# Substitutions in an antibody Fv modelled against Anopheles profilin

The target was profilin, an actin-binding protein, from the mosquito Anopheles. Its site combined helical, strand and loop surfaces, with charged side chains of both signs among polar and nonpolar ones. All structures and binding outcomes below are predictions from modelled interfaces, and none was measured.

Target sequence: MTSAAGVSKEEVAKIVQGFDKTELLTSGGVTLAGQRYIYLSGTDRVIRAKLGKTGVHCMKTQQAVIVSIYEEPVQPQQAASIVEKLGDYLITCGY

Starting Fv: VH: EVQLVQSGAEVKKPGESLKISCKGSGYTFTFYSLGWVRQMPGKGLEWMGIIYPRKSETRYSPSFQGQVTISADKSISTAYLQWSSLKASDTAMYYCARARPSSAGFDFWGQGTLVTVSS VL: DIVMTQSPDSLAVSLGERATINCKSSQSIYDEDYEGDRLAWYQQKPGQPPKLLIYWISLRASGVPDRFSGSGSGTDFTLTISSLQAEDVAVYYCQQDLNGLVTFGQGTKVEIK

This is the structural model for those sequences.
Amino acid sequence: MTSAAGVSKEEVAKIVQGFDKTELLTSGGVTLAGQRYIYLSGTDRVIRAKLGKTGVHCMKTQQAVIVSIYEEPVQPQQAASIVEKLGDYLITCGY
Amino acid sequence: EVQLVQSGAEVKKPGESLKISCKGSGYTFTFYSLGWVRQMPGKGLEWMGIIYPRKSETRYSPSFQGQVTISADKSISTAYLQWSSLKASDTAMYYCARARPSSAGFDFWGQGTLVTVSS
Amino acid sequence: DIVMTQSPDSLAVSLGERATINCKSSQSIYDEDYEGDRLAWYQQKPGQPPKLLIYWISLRASGVPDRFSGSGSGTDFTLTISSLQAEDVAVYYCQQDLNGLVTFGQGTKVEIK
């Protein structure tokens, strides 16, 4: 699992903006630590992208954005479950 | 903690209107969609539709399209299910239920609102 | 509409024995974005709202005992209760939500033999 090490403030800001403006991400992808992931799908609360065996699942809470990078054998639905459980907890706590 | 509190039981006559409510608490209401599920006496579960409260976007089961109105007032964290003219066949238990945006399934359910429509 | 068909409609199982409930979808419920089948299972006890047990075929919801497991592929799905307990007497429903349209199976009643 790739950590947040090497992720820039600019990369995070683009993701944060992309929850409200998906076109920022659909044409250029999602970039994290210099690696560009192809945009898969999103809502105003979830952004998903992938490159080969590595995927990205982002979730917005009230005060935070969770950015998760996962790779095989972790499945996308498993990654979503883990990230959204954390996001649900943060939302319950007011974050 | 997370709670979905539904309005109380209703006894109505055919032709009357009705609006029942589901108030969410313990979470940010606009971050989750809410579905409505009917259960007729002695029968199974039937999905009626869902609302995404942030933009008030609704989606209905084909079986319920045009039969009910789903709405929400996000300022008071409340979703509604409405009939303009009740029928006896609307007698049922009605549940509201919360889903996460990308998750399969409804993770929290209201206690239900029993609607009885009879003369 | 994707029709979810459960079998059997009811079953009686001795305490401590395995209960197996089948659910068949009328067409694929595979979500290409999430690379998985959008299948959930619910338990409903008399006088209570349904409770989520399983989602994404096999992921257990919070607080659900290990004796509940889900499996399946294609259009055929199974809920297994490995050692039936008295508190597991309920009606069980499968559910799909592909493309934002939700349908439930007709339900399977589980009783103590």

HC and LC denote the binder's heavy and light chains, numbered sequentially along each rather than by an antibody scheme. Each candidate was made from, and compared with, the best design so far, called the incumbent.

## 1. HC Arg98Asp + LC Glu35Gly

This pair, in CDR-H3 and CDR-L1, was predicted to be strongly deleterious. HC Arg98 had only grazed target Asp88, while LC Glu35 had formed a salt bridge with target Lys50 and rested against Pro76. The candidate could not be placed reliably on profilin. Removing a salt bridge and putting an acid near another acid were both plausible causes, but they could not be separated.

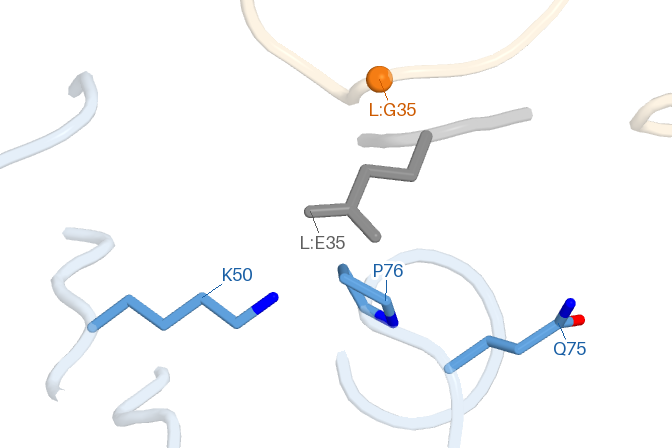
LC Glu35Gly near target Lys50, Gln75 and Pro76, with the old side chain in gray, the new in orange and target residues in blue. Here and below, any dashes link polar atoms that lie close in one sampled model; a bond that most other predictions lack is treated as absent in the text.

## 2. HC Tyr32Val

With valine at this CDR-H1 position, the Fv was predicted to bind far worse. The tyrosine had hydrogen-bonded to target Asp88 and lain against both Asp88 and Ile91. Valine is shorter and has no hydroxyl, so it probably could fill neither role, although the modelled complex was too uncertain to show this.

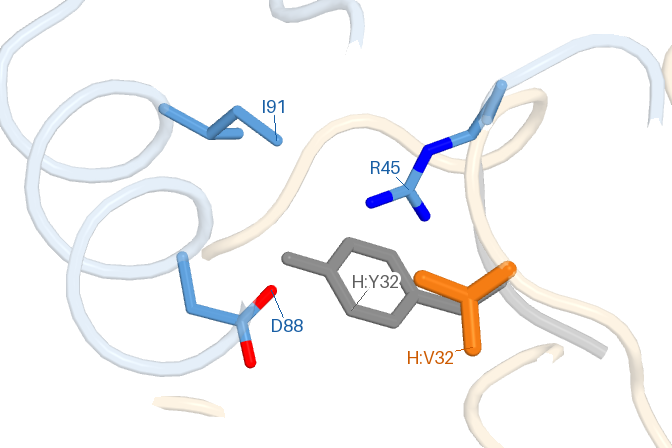
HC Tyr32Val beside target Arg45, Asp88 and Ile91.

## 3. HC Arg100Phe

This CDR-H3 substitution was greatly inferior by the score. The arginine had lain along target Glu84 and formed a salt bridge with Asp88, whereas phenylalanine yielded no dependable binding arrangement. A flexible, positive side chain presumably suited this acidic stretch of helix better than a neutral ring.

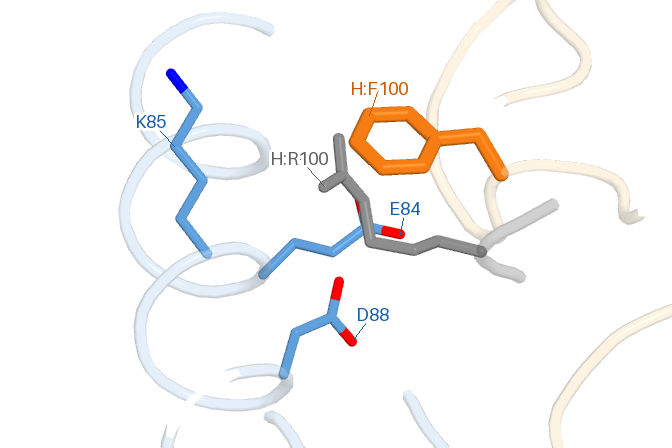
HC Arg100Phe with target Glu84, Lys85 and Asp88.

## 4. HC Arg54Lys

Exchanging these basic residues in CDR-H2 was predicted to be essentially neutral. Like arginine, lysine formed salt bridges with target Asp20 and Asp44, pressed against Asp44 and sat near the similarly charged Lys60. Either long, positive side chain apparently served. The starting design remained the incumbent.

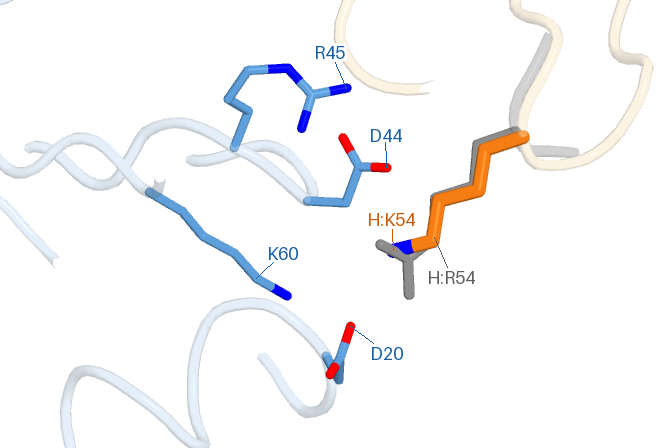
HC Arg54Lys among target Asp20, Asp44, Arg45 and Lys60.

## 5. HC Thr28Ala + LC Tyr34Phe

The candidate with these CDR-H1 and CDR-L1 substitutions was predicted to bind worse. HC Ala28 still touched target Gln62 but lacked threonine's hydrogen bond to it. LC Phe34 kept tyrosine's packing against target Arg48 and Ala80 but lost Gln77. Each substitution removed a hydroxyl beside a polar target residue, and either could have carried the cost.

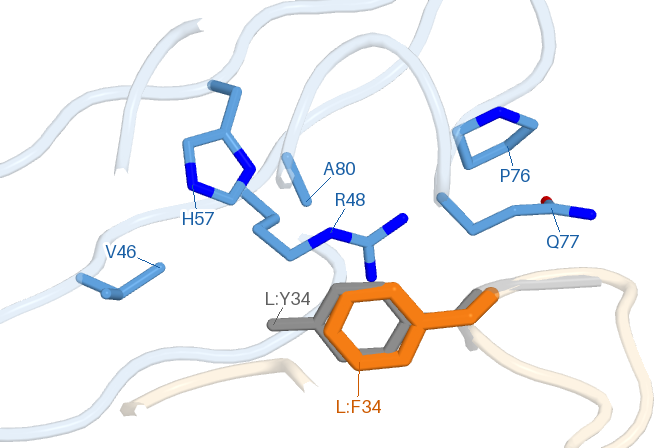
LC Tyr34Phe with target Arg48, Gln77, Ala80 and their neighbours.

## 6. HC Thr28Pro + HC Pro101Asn

Together, these CDR-H1 and CDR-H3 substitutions were superior by the score. HC Pro28 gave up the hydrogen bond to target Gln62, but its nonpolar ring nestled against Gln62 and Ile91. HC Asn101 preserved the packing on target Arg45 and added a backbone hydrogen bond to Glu84. Proline has no amide hydrogen, so replacing it may have allowed that bond. Neither substitution could be credited alone, and both were carried forward in the new incumbent.

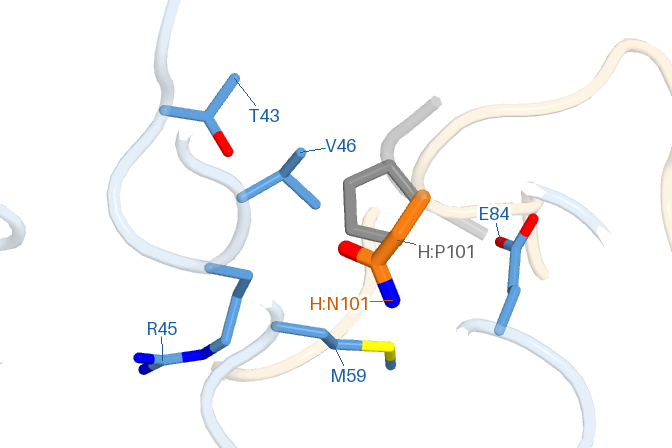
HC Pro101Asn near target Arg45, Val46, Met59 and Glu84.

## 7. HC Ser102Tyr

A large deleterious effect was predicted for this CDR-H3 substitution. Serine had made a backbone hydrogen bond to target Glu84. Tyrosine lost it and leaned on target Val46 instead, while HC Tyr32 no longer packed against target Asp88. The bulky ring may have disturbed the loop's fit around Glu84.

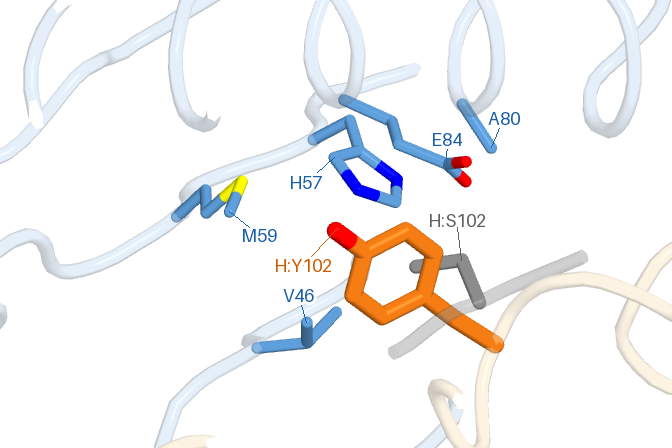
HC Ser102Tyr with target Val46, His57, Met59, Ala80 and Glu84.

## 8. HC Phe31Asp + HC Tyr32His

These adjacent CDR-H1 substitutions left the candidate inferior by the score. HC Phe31 had spread across target Arg45, Thr61, Gln62 and Ile91, whereas aspartate reached only Arg45, forming a salt bridge. HC His32 kept the hydrogen bond to target Asp88 but not the packing on Asp88 and Ile91.

The Fv also shifted, bringing HC Pro28 against target Asp88 and LC Leu59 against target Gln78. HC Arg54 lost its salt bridge to target Asp20, and HC Asn101 and Ser102 lost their backbone bonds to target Glu84. The new charge pair apparently could not offset these losses.

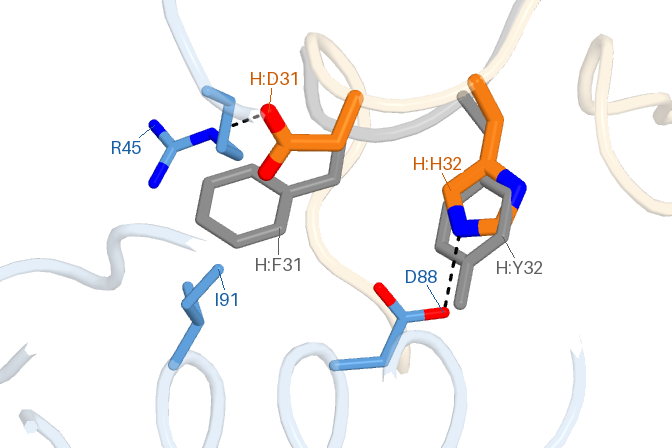
HC Phe31Asp + HC Tyr32His near target Arg45, Asp88 and Ile91, with the old binder laid onto the new pose.

## 9. HC Tyr32His + LC Tyr34Arg

Binding was predicted to be much worse with this CDR-H1 and CDR-L1 pair. The incumbent's HC Tyr32 engaged target Asp88 and Ile91, and its LC Tyr34 lay against target Arg48, Gln77 and Ala80, with a hydrogen bond between its backbone and that of Gln77. No trustworthy complex emerged for the candidate. Arginine beside target Arg48 may have been repelled, but the histidine could also have contributed.

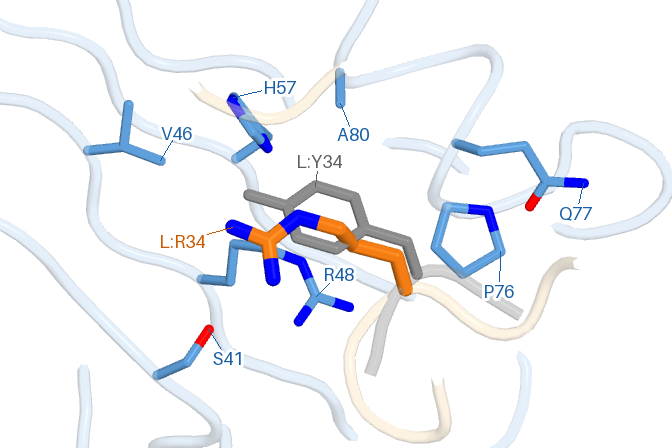
LC Tyr34Arg with target Arg48, Gln77, Ala80 and surrounding residues.

## 10. HC unchanged, LC Leu59Gly

This CDR-L2 substitution was predicted to be deleterious. Leucine had merely brushed target Ser81, and glycine made no lasting contact, so the direct loss explained little. Elsewhere, HC Tyr32 left target Ile91, and hydrogen bonds disappeared between HC Asn101 and target Glu84 and between LC Tyr55 and target Ser81. The leucine may have steadied the surrounding structure.

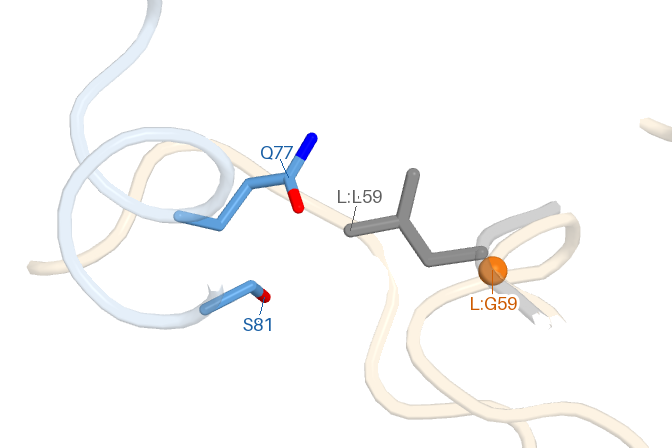
LC Leu59Gly near target Gln77 and Ser81.

## 11. HC Asn101Lys + LC Trp56Asn

By the score, this CDR-H3 and CDR-L2 combination was far inferior. HC Asn101 had contacted target Arg45 and Glu84, and LC Trp56 had covered target Gln77. The candidate's placement was too uncertain to assign new contacts. Lysine may have been unwelcome beside target Arg45, or the loss of tryptophan's broad ring may have mattered more.

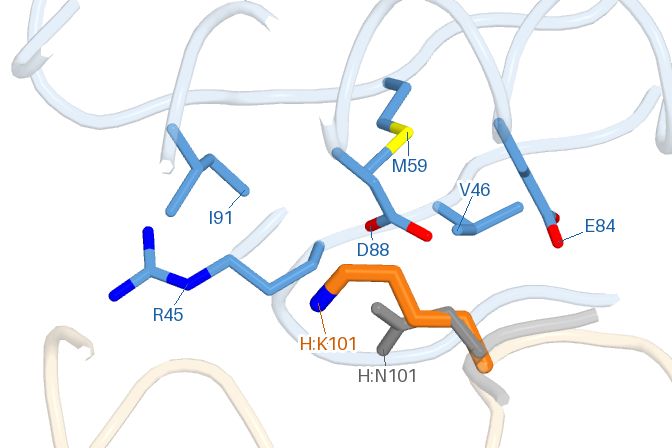
HC Asn101Lys with target Arg45, Val46, Met59, Glu84, Asp88 and Ile91.

## 12. HC Asn101Thr

Threonine at this CDR-H3 position was predicted to be beneficial. It kept the backbone bond to target Glu84, hydrogen-bonded to Arg45 where asparagine had only packed, and fitted against Met59 and Glu84. Its hydroxyl and methyl groups seemed well matched to this partly polar, partly nonpolar spot.

HC Phe31 also gained a backbone hydrogen bond to target Arg45, and HC Tyr52 now touched and hydrogen-bonded to target Asp44. HC Arg54 no longer sat close to the positive charge of target Arg45, although HC Tyr32 lost its packing on target Asp88. This candidate became the incumbent.

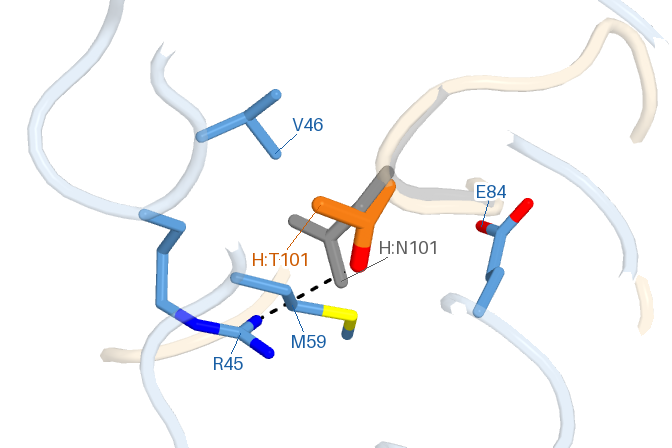
HC Asn101Thr among target Arg45, Val46, Met59 and Glu84.

## 13. HC Arg100Phe + HC Ser102Thr

The Fv bearing both CDR-H3 substitutions was predicted to bind far worse. HC Phe100 kept arginine's packing on target Glu84 and added Met59. HC Thr102 touched target Val46 and bonded to Glu84, though no longer through its backbone. HC Arg98 gained a salt bridge to target Asp88, and LC Tyr55 a hydrogen bond to target Lys85. However, HC Tyr52 left target Asp44, and HC Thr101 lost its bond to target Arg45. Given candidate 3, the phenylalanine was a likely cause, leaving threonine's effect unresolved.

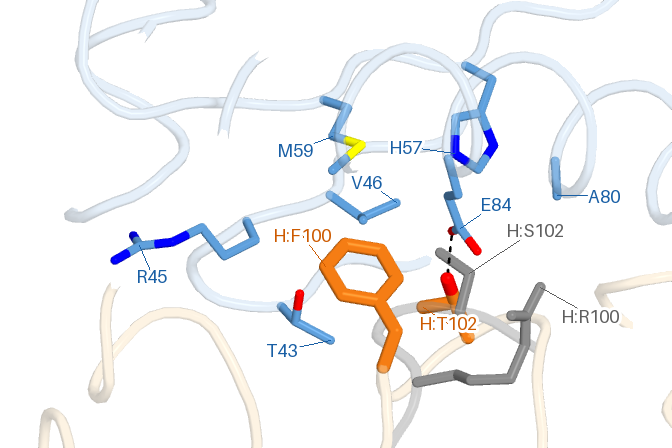
HC Arg100Phe + HC Ser102Thr with target Arg45, Val46, Met59, Glu84 and nearby residues.

## 14. HC Phe31Trp + HC Tyr52Leu

A deleterious effect was predicted for this CDR-H1 and CDR-H2 pair. HC Trp31 retained phenylalanine's contacts with target Arg45, Thr61 and Gln62 but traded Ile91 for Lys60. HC Leu52, which has no hydroxyl, lost both the hydrogen bond and the packing with target Asp44. HC Tyr32 gained contact with target Arg45. Around target Glu84, HC Ser102 gained a hydrogen bond, while HC Ser103 lost one and HC Arg100 lost its packing. Either substitution could have been responsible.

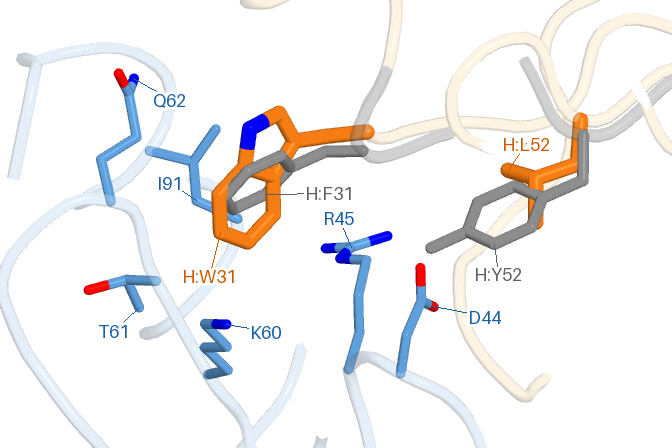
HC Phe31Trp + HC Tyr52Leu near target Asp44, Arg45, Lys60, Thr61, Gln62 and Ile91.

## 15. HC Arg100Phe

Made alone on the current incumbent, this CDR-H3 substitution was far inferior by the score. Arginine had packed on target Glu84, whereas phenylalanine only skimmed Asp88. HC Thr101 lost its packing on target Met59 and its backbone bond to Glu84, and HC Ser103 also lost a bond to Glu84. New contacts from HC Tyr32, HC Ser102 and LC Tyr55 to target Asp88, Glu84 and Lys85, respectively, did not compensate. Since this incumbent's arginine had no salt bridge to target Asp88, its value probably lay in general charge complementarity or in supporting the loop.

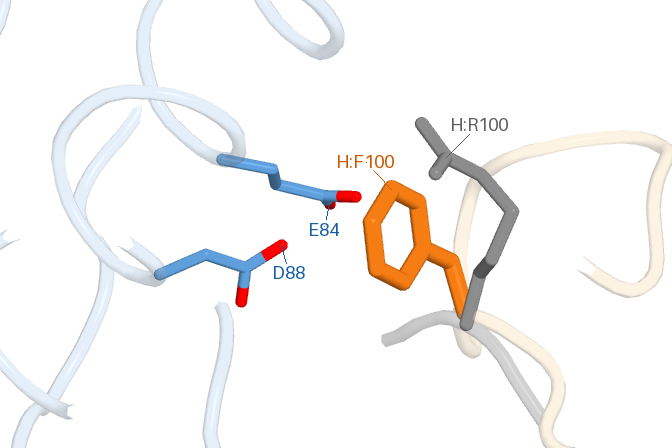
HC Arg100Phe beside target Glu84 and Asp88.

## The final design and the preferences of the site

Candidate 12 was the best overall, differing from the start by HC Thr28Pro + HC Pro101Thr. Its interface was modelled with confidence, and it was predicted to bind far better than the starting Fv.

Final Fv: VH: EVQLVQSGAEVKKPGESLKISCKGSGYPFTFYSLGWVRQMPGKGLEWMGIIYPRKSETRYSPSFQGQVTISADKSISTAYLQWSSLKASDTAMYYCARARTSSAGFDFWGQGTLVTVSS VL: DIVMTQSPDSLAVSLGERATINCKSSQSIYDEDYEGDRLAWYQQKPGQPPKLLIYWISLRASGVPDRFSGSGSGTDFTLTISSLQAEDVAVYYCQQDLNGLVTFGQGTKVEIK

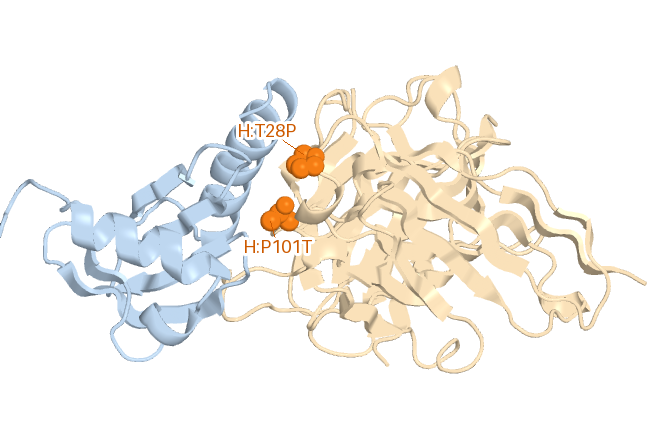
The final complex, with profilin in pale blue, the Fv in pale orange and the side chains that differ from the start as orange spheres.

Around target Glu84, the predictions favored a closely fitted CDR-H3: arginine at HC 100, threonine at HC 101 to reach target Arg45 and Met59, and a small residue at HC 102, with the backbone at HC 101 to 103 bonding to Glu84. Beside target Gln62, Asp88 and Ile91, they favored HC Tyr32 for its ring and hydroxyl, together with HC Pro28 and Phe31, although the latter two were never tested alone. Target Asp20 and Asp44 accepted either arginine or lysine at HC 54, with HC Tyr52 also bonding to Asp44.

On the light chain, the favored design kept acidic LC Asp33 and Glu35 opposite target Arg48 and Lys50, and aromatic LC Tyr34, Tyr55 and Trp56 along target Gln77, Ala80 and Ser81. Support for these came only from modelled contacts and paired substitutions.

The predictions argued most clearly against phenylalanine at HC 100, tyrosine at HC 102 and valine at HC 32. They also disfavored glycine at LC 59, even though the leucine there scarcely met the target.